Interviewer: The target is a DUF5618 domain-containing protein: MGDFQKHIELAKEKLKATITAYDNKQSTVVGDLGTKVVEQLVEADAARNNIHFGDHQNRHEYSNKNFPPEVNKAMRNIWFAYGDLGYDGINGKRAKIVIDNLKIVIEFFEKRFGEKIYENP

The starting nanobody is: QLQLVESGGGLVQAGGSMRLSCAASGTISKLNMGWHRQAPGKQRELVARINGRSTYYDDSVKGRFTISRDNTKNTVYLQMNSLKVEDTAVYYCAAGNTWISPLEVEDVNYWGQGTQVTVSS

Predicted complex (target, then binder):
């Protein structure tokens, strides 16, 4: 399994866990896992060109150059909600922001990769 | 940005029937759609929702109410039969993310204005 496919499999796994955490009202877990889903998909995109990131700033720069503005906005919304959830913990509204913006991001990458990432149970 | 407009409410005698409609300003085929109600002195509660072909009904209305939708008209319906006085409430159309099967109050992205249903004995 190559680097691209490994990132896709991790994204699928973490997406399932993110949605489950939302259903269980685990808002800080939603924030934490939701950002990791995005990270795996950006890494998957970069891996197709043998690019690997050492920090968040390099990843953000790659995303700004390579993805449409609405997708980048969705990614930023997830990151901002993560910052709030990491210390607050009691904000279902921000967890919902993560889930809603994840849908935008996932649908973009499904089209871009030609791969299903969200698997409807 | 999505707007939901309910119609069809009013006064009906116990044992009667009524059909509520919810017209959406945009595409609903990929939304979790449903109806909530709020009786006097009570909290808003989920009555029914339709998510893809999956439906859910509160136990208090199961067998009497039917949710359906017409994706070509962007309209959701609630057919209410064998109405009881305890069904008296304001009924709200609701829309949410298809990834979140429950359409509880916290899961709703868009609400309608509500339509009054009054069941007289």
């Amino acid at each position: 399994m190559g680097d691209f496919q490994k990132h896709i499999e991790l994204a699928k796994e973490k997406l399932k866990a993110t949605i489950t955490a939302y259903d269980n009202k685990q808002s800080t877990v939603v924030g934490d896992l939701g950002t990791k889903v995005v990270e795996q998909l950006v890494e998957a995109d970069a891996a197709r060109n043998n690019i690997h990131f050492g920090d968040h700033q390099n990843r953000h720069e790659y995303s700004n150059k390579n993805f449409p503005p609405e997708v980048n906005k969705a990614m930023r919304n997830i990151w901002f909600a993560y910052g709030d959830l990491g210390y607050d913990g009691i904000n279902g509204k921000r967890a919902k922001i993560v889930i809603d913006n994840l849908k935008i991001v996932i649908e973009f990458f499904e089209k871009r990769f030609g791969e299903k990432i969200y698997e409807n149970p | 940005q999505l707007q939901l407009v309910e119609s069809g409410g009013g006064l009906v005698q116990a044992g009667g029937s009524m059909r509520l409609s919810c017209a959406a300003s945009g595409t609903i085929s990929k939304l979790n759609m449903g109806w909530h109600r709020q009786a006097p002195g009570k909290q808003r509660e989920l009555v029914a929702r339709i998510n893809g072909r999956s439906t859910y009904y509160d136990d208090s209305v199961k067998g009497r109410f039917t949710i359906s939708r017409d994706n070509t008209k962007n309209t959701v319906y609630l057919q209410m039969n064998s109405l009881k006085v305890e069904d008296t409430a304001v009924y709200y159309c609701a829309a949410g993310n298809t990834w979140i099967s429950p359409l509880e109050v916290e899961d709703v992205n868009y609400w309608g204005q509500g339509t009054q249903v009054t069941v007289s004995s």

Designer: Every complex here is a computed model, and every binding outcome is a prediction drawn from those models, not a measurement.

Interviewer: Numbering sequentially along each chain, T98G replaces a CDR3 threonine that grazes the target's Lys103 and Tyr118. What does it do to binding?

Designer: It severely impairs predicted binding, and no reliable complex emerges. Such faint contacts hardly explain that, though glycine may make the loop too flexible. The starting design stays the parent.

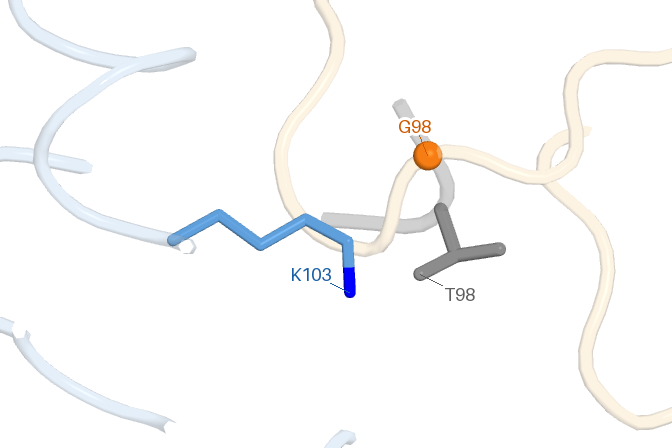
T98G beside target Lys103, with the old side chain gray, the new residue orange and the target blue. Throughout, dashed lines are the polar contacts of just the one model drawn; a bond that most other predictions lack is treated as absent in the text.

Interviewer: In CDR3, Trp99 rests against the target's Leu15, Ile19, Leu102, Lys103, Ile106 and Tyr118. Is W99F a stronger binder than the parent?

Designer: No, it is predicted to be far weaker, with no dependable placement on the target. Phenylalanine is still aromatic, but is probably too small to span this largely hydrophobic, mostly helical patch.

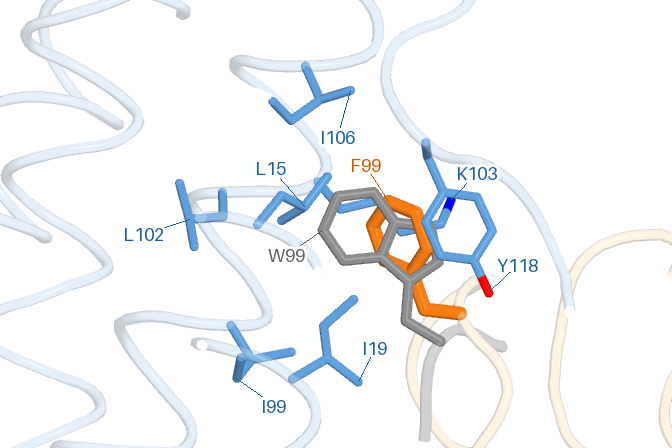
W99F laid onto the parent's pose, among target Leu15, Ile19, Ile99, Leu102, Lys103, Ile106 and Tyr118.

Interviewer: E106Q changes a CDR3 glutamate that forms a salt bridge with target Lys25. Stronger or weaker?

Designer: Much weaker, in the prediction, and the binding pose becomes uncertain. Glutamine has a similar size but no charge, which suggests that this parent relies on the attraction to that lysine.

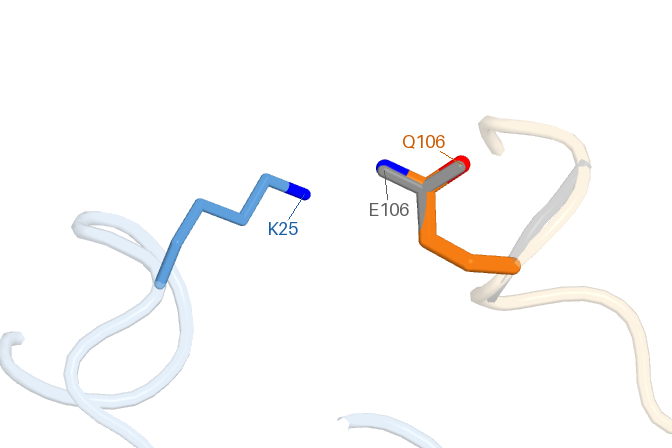
E106Q overlaid on the parent's pose, near target Lys25.

Interviewer: Ser101 in CDR3 has no consistent target contact. Does S101K strengthen, weaken or preserve binding, by your best estimate?

Designer: It strengthens it, by this estimate, and becomes the parent. Lys101 only brushes target Pro121, too little to explain the gain.

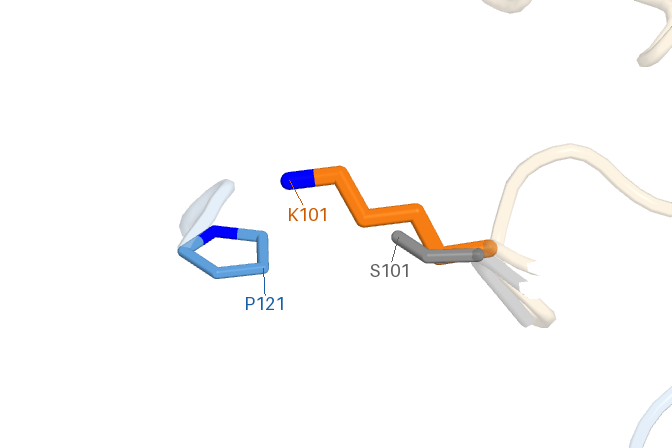
S101K shown with target Pro121.

Interviewer: N97T and T98M come together in CDR3. Asn97 hydrogen-bonds to target Asp100 and the backbone of target Ile99, while Thr98 grazes target Lys103. What does the pair do?

Designer: It sharply impairs modelled binding, leaving no trustworthy pose. Threonine may be too short for the asparagine's hydrogen bonds, or methionine may crowd the loop; I cannot separate the two.

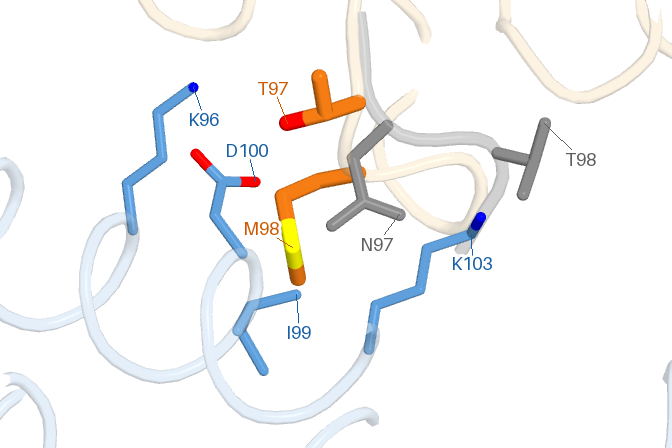
N97T and T98M on the parent's pose, with target Lys96, Ile99, Asp100 and Lys103.

Interviewer: In this parent, binder Trp99 covers the same hydrophobic patch plus target Ile99. Does W99L make a stronger binder?

Designer: No, a far weaker one is predicted, and the nanobody cannot be placed with confidence. Leucine is hydrophobic, but that apparently cannot substitute for tryptophan's broad, flat rings.

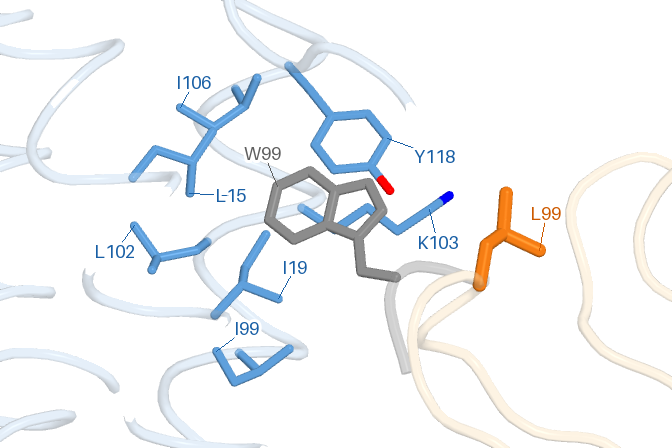
W99L on the parent's pose, amid target Leu15, Ile19, Ile99, Leu102, Lys103, Ile106 and Tyr118.

Interviewer: Take K30S with N109M. Lys30 in CDR1 lightly touches target Lys103, and Asn109 in CDR3 hydrogen-bonds to target Lys96. Stronger or weaker?

Designer: Much weaker, as computed, with no convincing complex. Methionine is a poor hydrogen-bond partner for lysine, so that is a plausible cause, but K30S could contribute too.

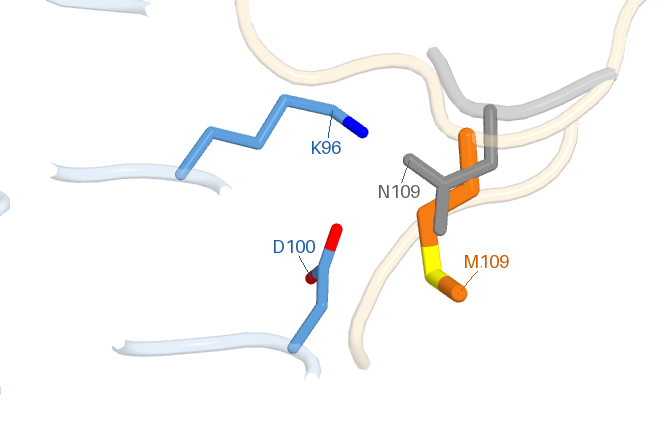
N109M near target Lys96 and Asp100.

Interviewer: W99E and E106Y replace the tryptophan on the hydrophobic patch and the glutamate paired with target Lys25. What is your estimate?

Designer: Binding weakens greatly, by this estimate, and the pose is unresolved. Putting a charge against nonpolar side chains is probably costly, and tyrosine cannot form the salt bridge. Either could be enough.

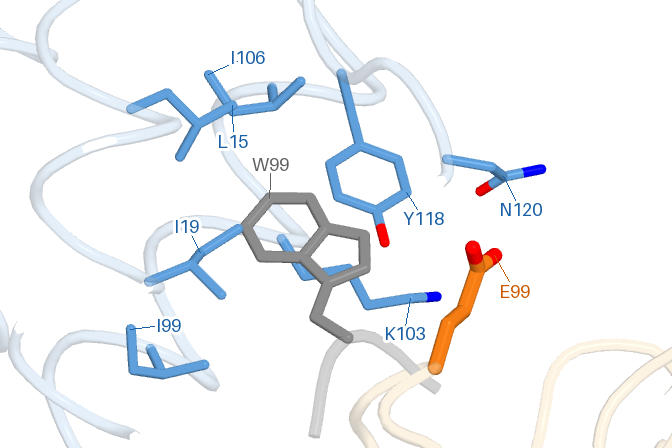
W99E on the parent's pose, with target residues including Leu15, Ile19, Ile106 and Tyr118.

Interviewer: Pro102 in CDR3 makes no lasting contact with the target. Explain what P102R does to binding.

Designer: It greatly enhances predicted binding, and this design becomes the parent. Arg102 hydrogen-bonds to the backbone of target Tyr22 and lies against target Asp23 and Lys25. Binder Lys101 now also meets Asp23, hydrogen-bonding to it through its own backbone.

There are costs: the arginine sits near the like charge of Lys25, binder Glu106 loses its salt bridge, and binder Ile100 leaves target Ile99. The new contacts seem to outweigh these, perhaps helped by a loop freed from proline's constraint.

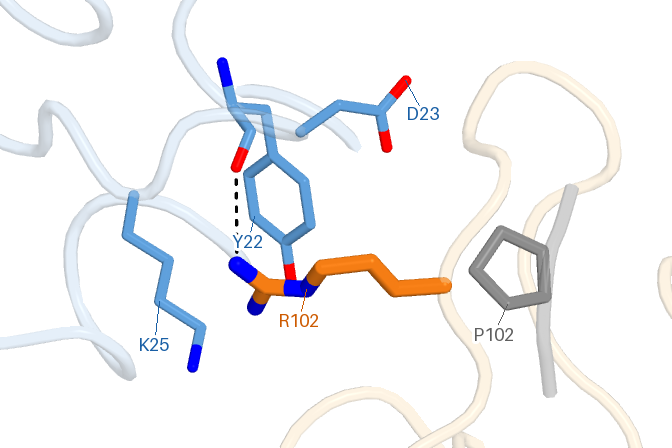
P102R with target Tyr22, Asp23 and Lys25.

Interviewer: L31Y comes with I100V. Leu31 in CDR1 has no stable target contact, and Ile100 in CDR3 leans on target Tyr22. Is this stronger than the parent?

Designer: Yes, it is predicted to be stronger, and both swaps carry forward. Val100 keeps Tyr22 and regains target Ile99, while binder Arg102 now also rests against Tyr22. Tyr31 makes no regular contact. The smaller valine may fit better, but neither swap is seen alone, so neither gets the credit.

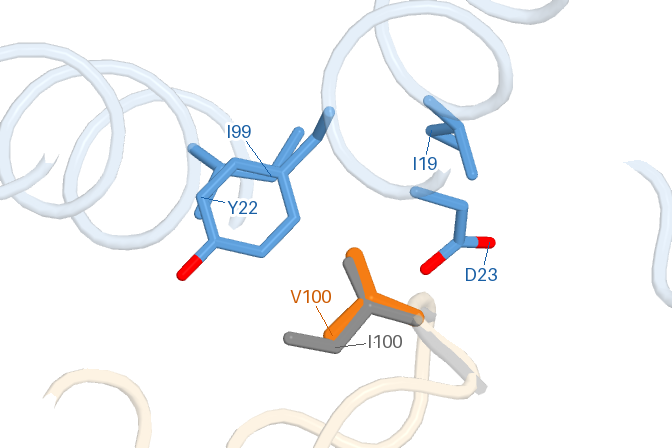
I100V among target Ile19, Tyr22, Asp23 and Ile99.

Interviewer: Binder Trp99 still spans its hydrophobic patch in this parent. Which word fits W99V, stronger or weaker?

Designer: Weaker, by a wide predicted margin. Val99 reaches only target Tyr118. The backbone of binder Lys30 gains a hydrogen bond to target Lys103, and binder Asn97 settles against target Ile99, but these apparently cannot make up for the lost hydrophobic cover.

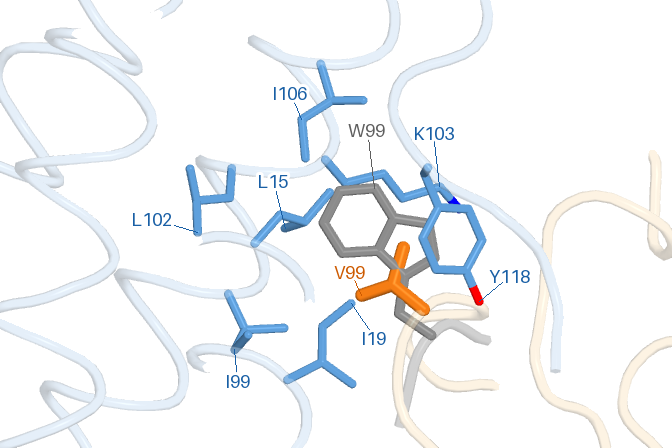
W99V with target Leu15, Ile19, Ile99, Leu102, Lys103, Ile106 and Tyr118.

Interviewer: In CDR3, Arg102 engages target Tyr22, Asp23 and Lys25, while Asp107 touches and hydrogen-bonds to Tyr22. Would R102G with D107P strengthen, weaken or preserve binding?

Designer: It is expected to weaken it drastically, and no reliable pose remains. Both side chains' contacts with Tyr22 are presumably lost, and glycine and proline could each disturb the loop's shape.

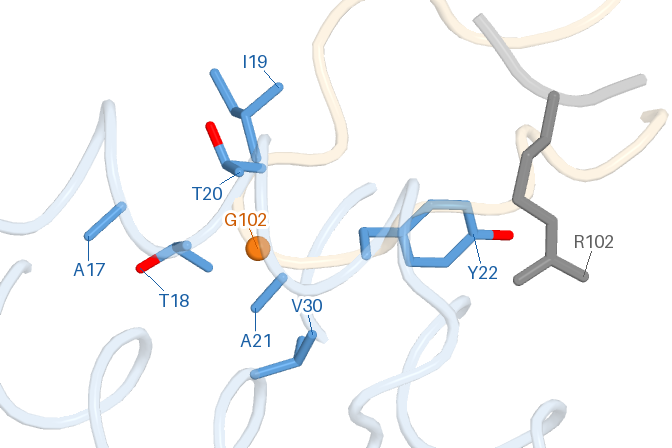
R102G on the parent's pose, with target Ala17 through Tyr22 and Val30.

Interviewer: D107F and N109Y replace CDR3 residues that hydrogen-bond to target Tyr22 and Lys96, respectively. What do they do to binding?

Designer: They impair it badly in the prediction, which finds no credible placement. These sites probably suit small polar groups better than bulky rings, though each swap's share is unknown.

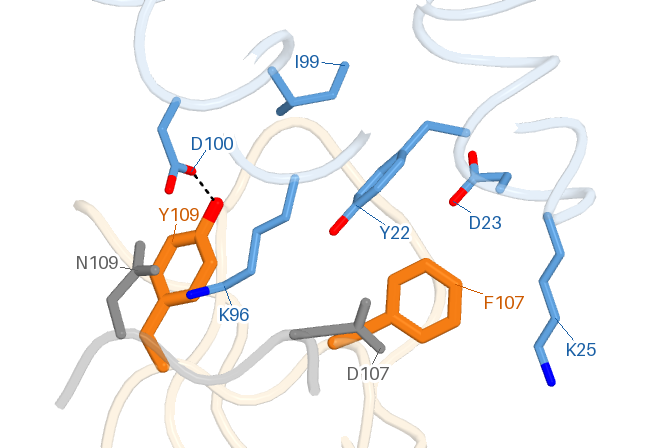
D107F and N109Y with target Tyr22, Asp23, Lys25, Lys96, Ile99 and Asp100.

Interviewer: R102N changes only the arginine lying along target Tyr22, Asp23 and Lys25. Is that design stronger than the parent?

Designer: No, it is modelled as weaker. Asn102 holds no persistent contact, and binder Asp107 no longer nestles against Tyr22. Asparagine removes the like charge near Lys25, but likely lacks the reach that makes arginine useful here.

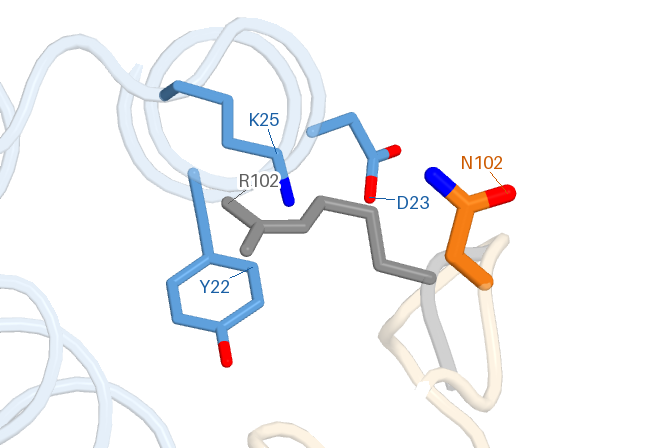
R102N beside target Tyr22, Asp23 and Lys25.

Interviewer: N97Q lengthens the binder asparagine that hydrogen-bonds to target Asp100 and the backbone of target Ile99. Stronger or weaker?

Designer: Far weaker, as predicted. Gln97 keeps a bond to Asp100 and lies against target Ile99 and Lys103, but loses the backbone bond. Elsewhere, hydrogen bonds appear between binder Asp107's backbone and target Lys96, and between binder Asn109 and target Asp100. I infer that asparagine's exact fit matters more than these additions.

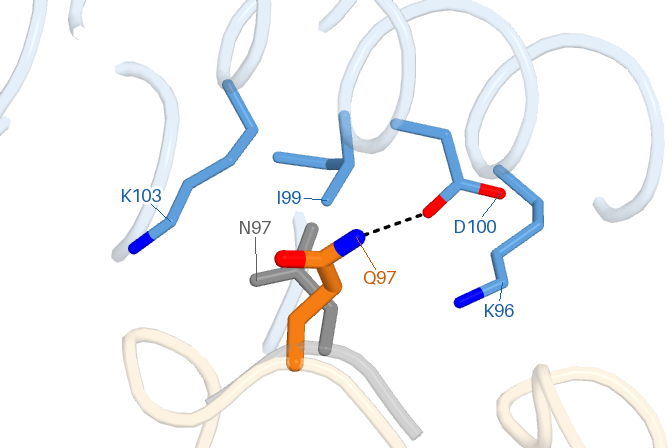
N97Q with target Lys96, Ile99, Asp100 and Lys103.

Interviewer: Which design ranks best overall?

Designer: The one carrying L31Y, I100V, S101K and P102R. It has a confidently modelled interface and is predicted to bind far better than the start: QLQLVESGGGLVQAGGSMRLSCAASGTISKYNMGWHRQAPGKQRELVARINGRSTYYDDSVKGRFTISRDNTKNTVYLQMNSLKVEDTAVYYCAAGNTWVKRLEVEDVNYWGQGTQVTVSS

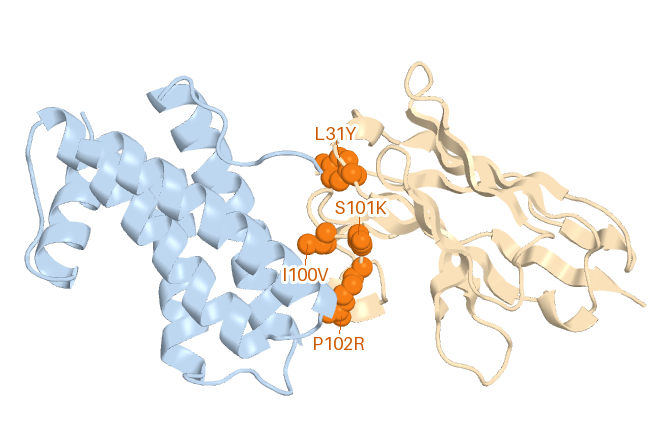
The whole final complex, target pale blue and binder pale orange, with side chains that differ from the start as orange spheres.

Interviewer: What does this target want from a binder?

Designer: The predictions favor an interface carried by CDR3, with tryptophan at 99 covering the target's Leu15, Ile19, Ile99, Leu102, Lys103, Ile106 and Tyr118. Beside it, a compact hydrophobic residue at 100, valine in the best design, touches target Tyr22 and Ile99.

Around that core they favor short polar side chains: Asn97 for target Asp100 and the Ile99 backbone, Asp107 for target Tyr22, and Asn109 for target Lys96, although the evidence for the last two comes from paired swaps. Long, positive residues at 101 and 102 suit the area around target Asp23. Binder Glu106 seems to matter in the starting design, but its salt bridge is absent from the best one.

They argue against anything smaller than tryptophan at 99, glutamine at 97, glycine at 98, a short side chain at 102, and aromatic rings at 107 and 109 together.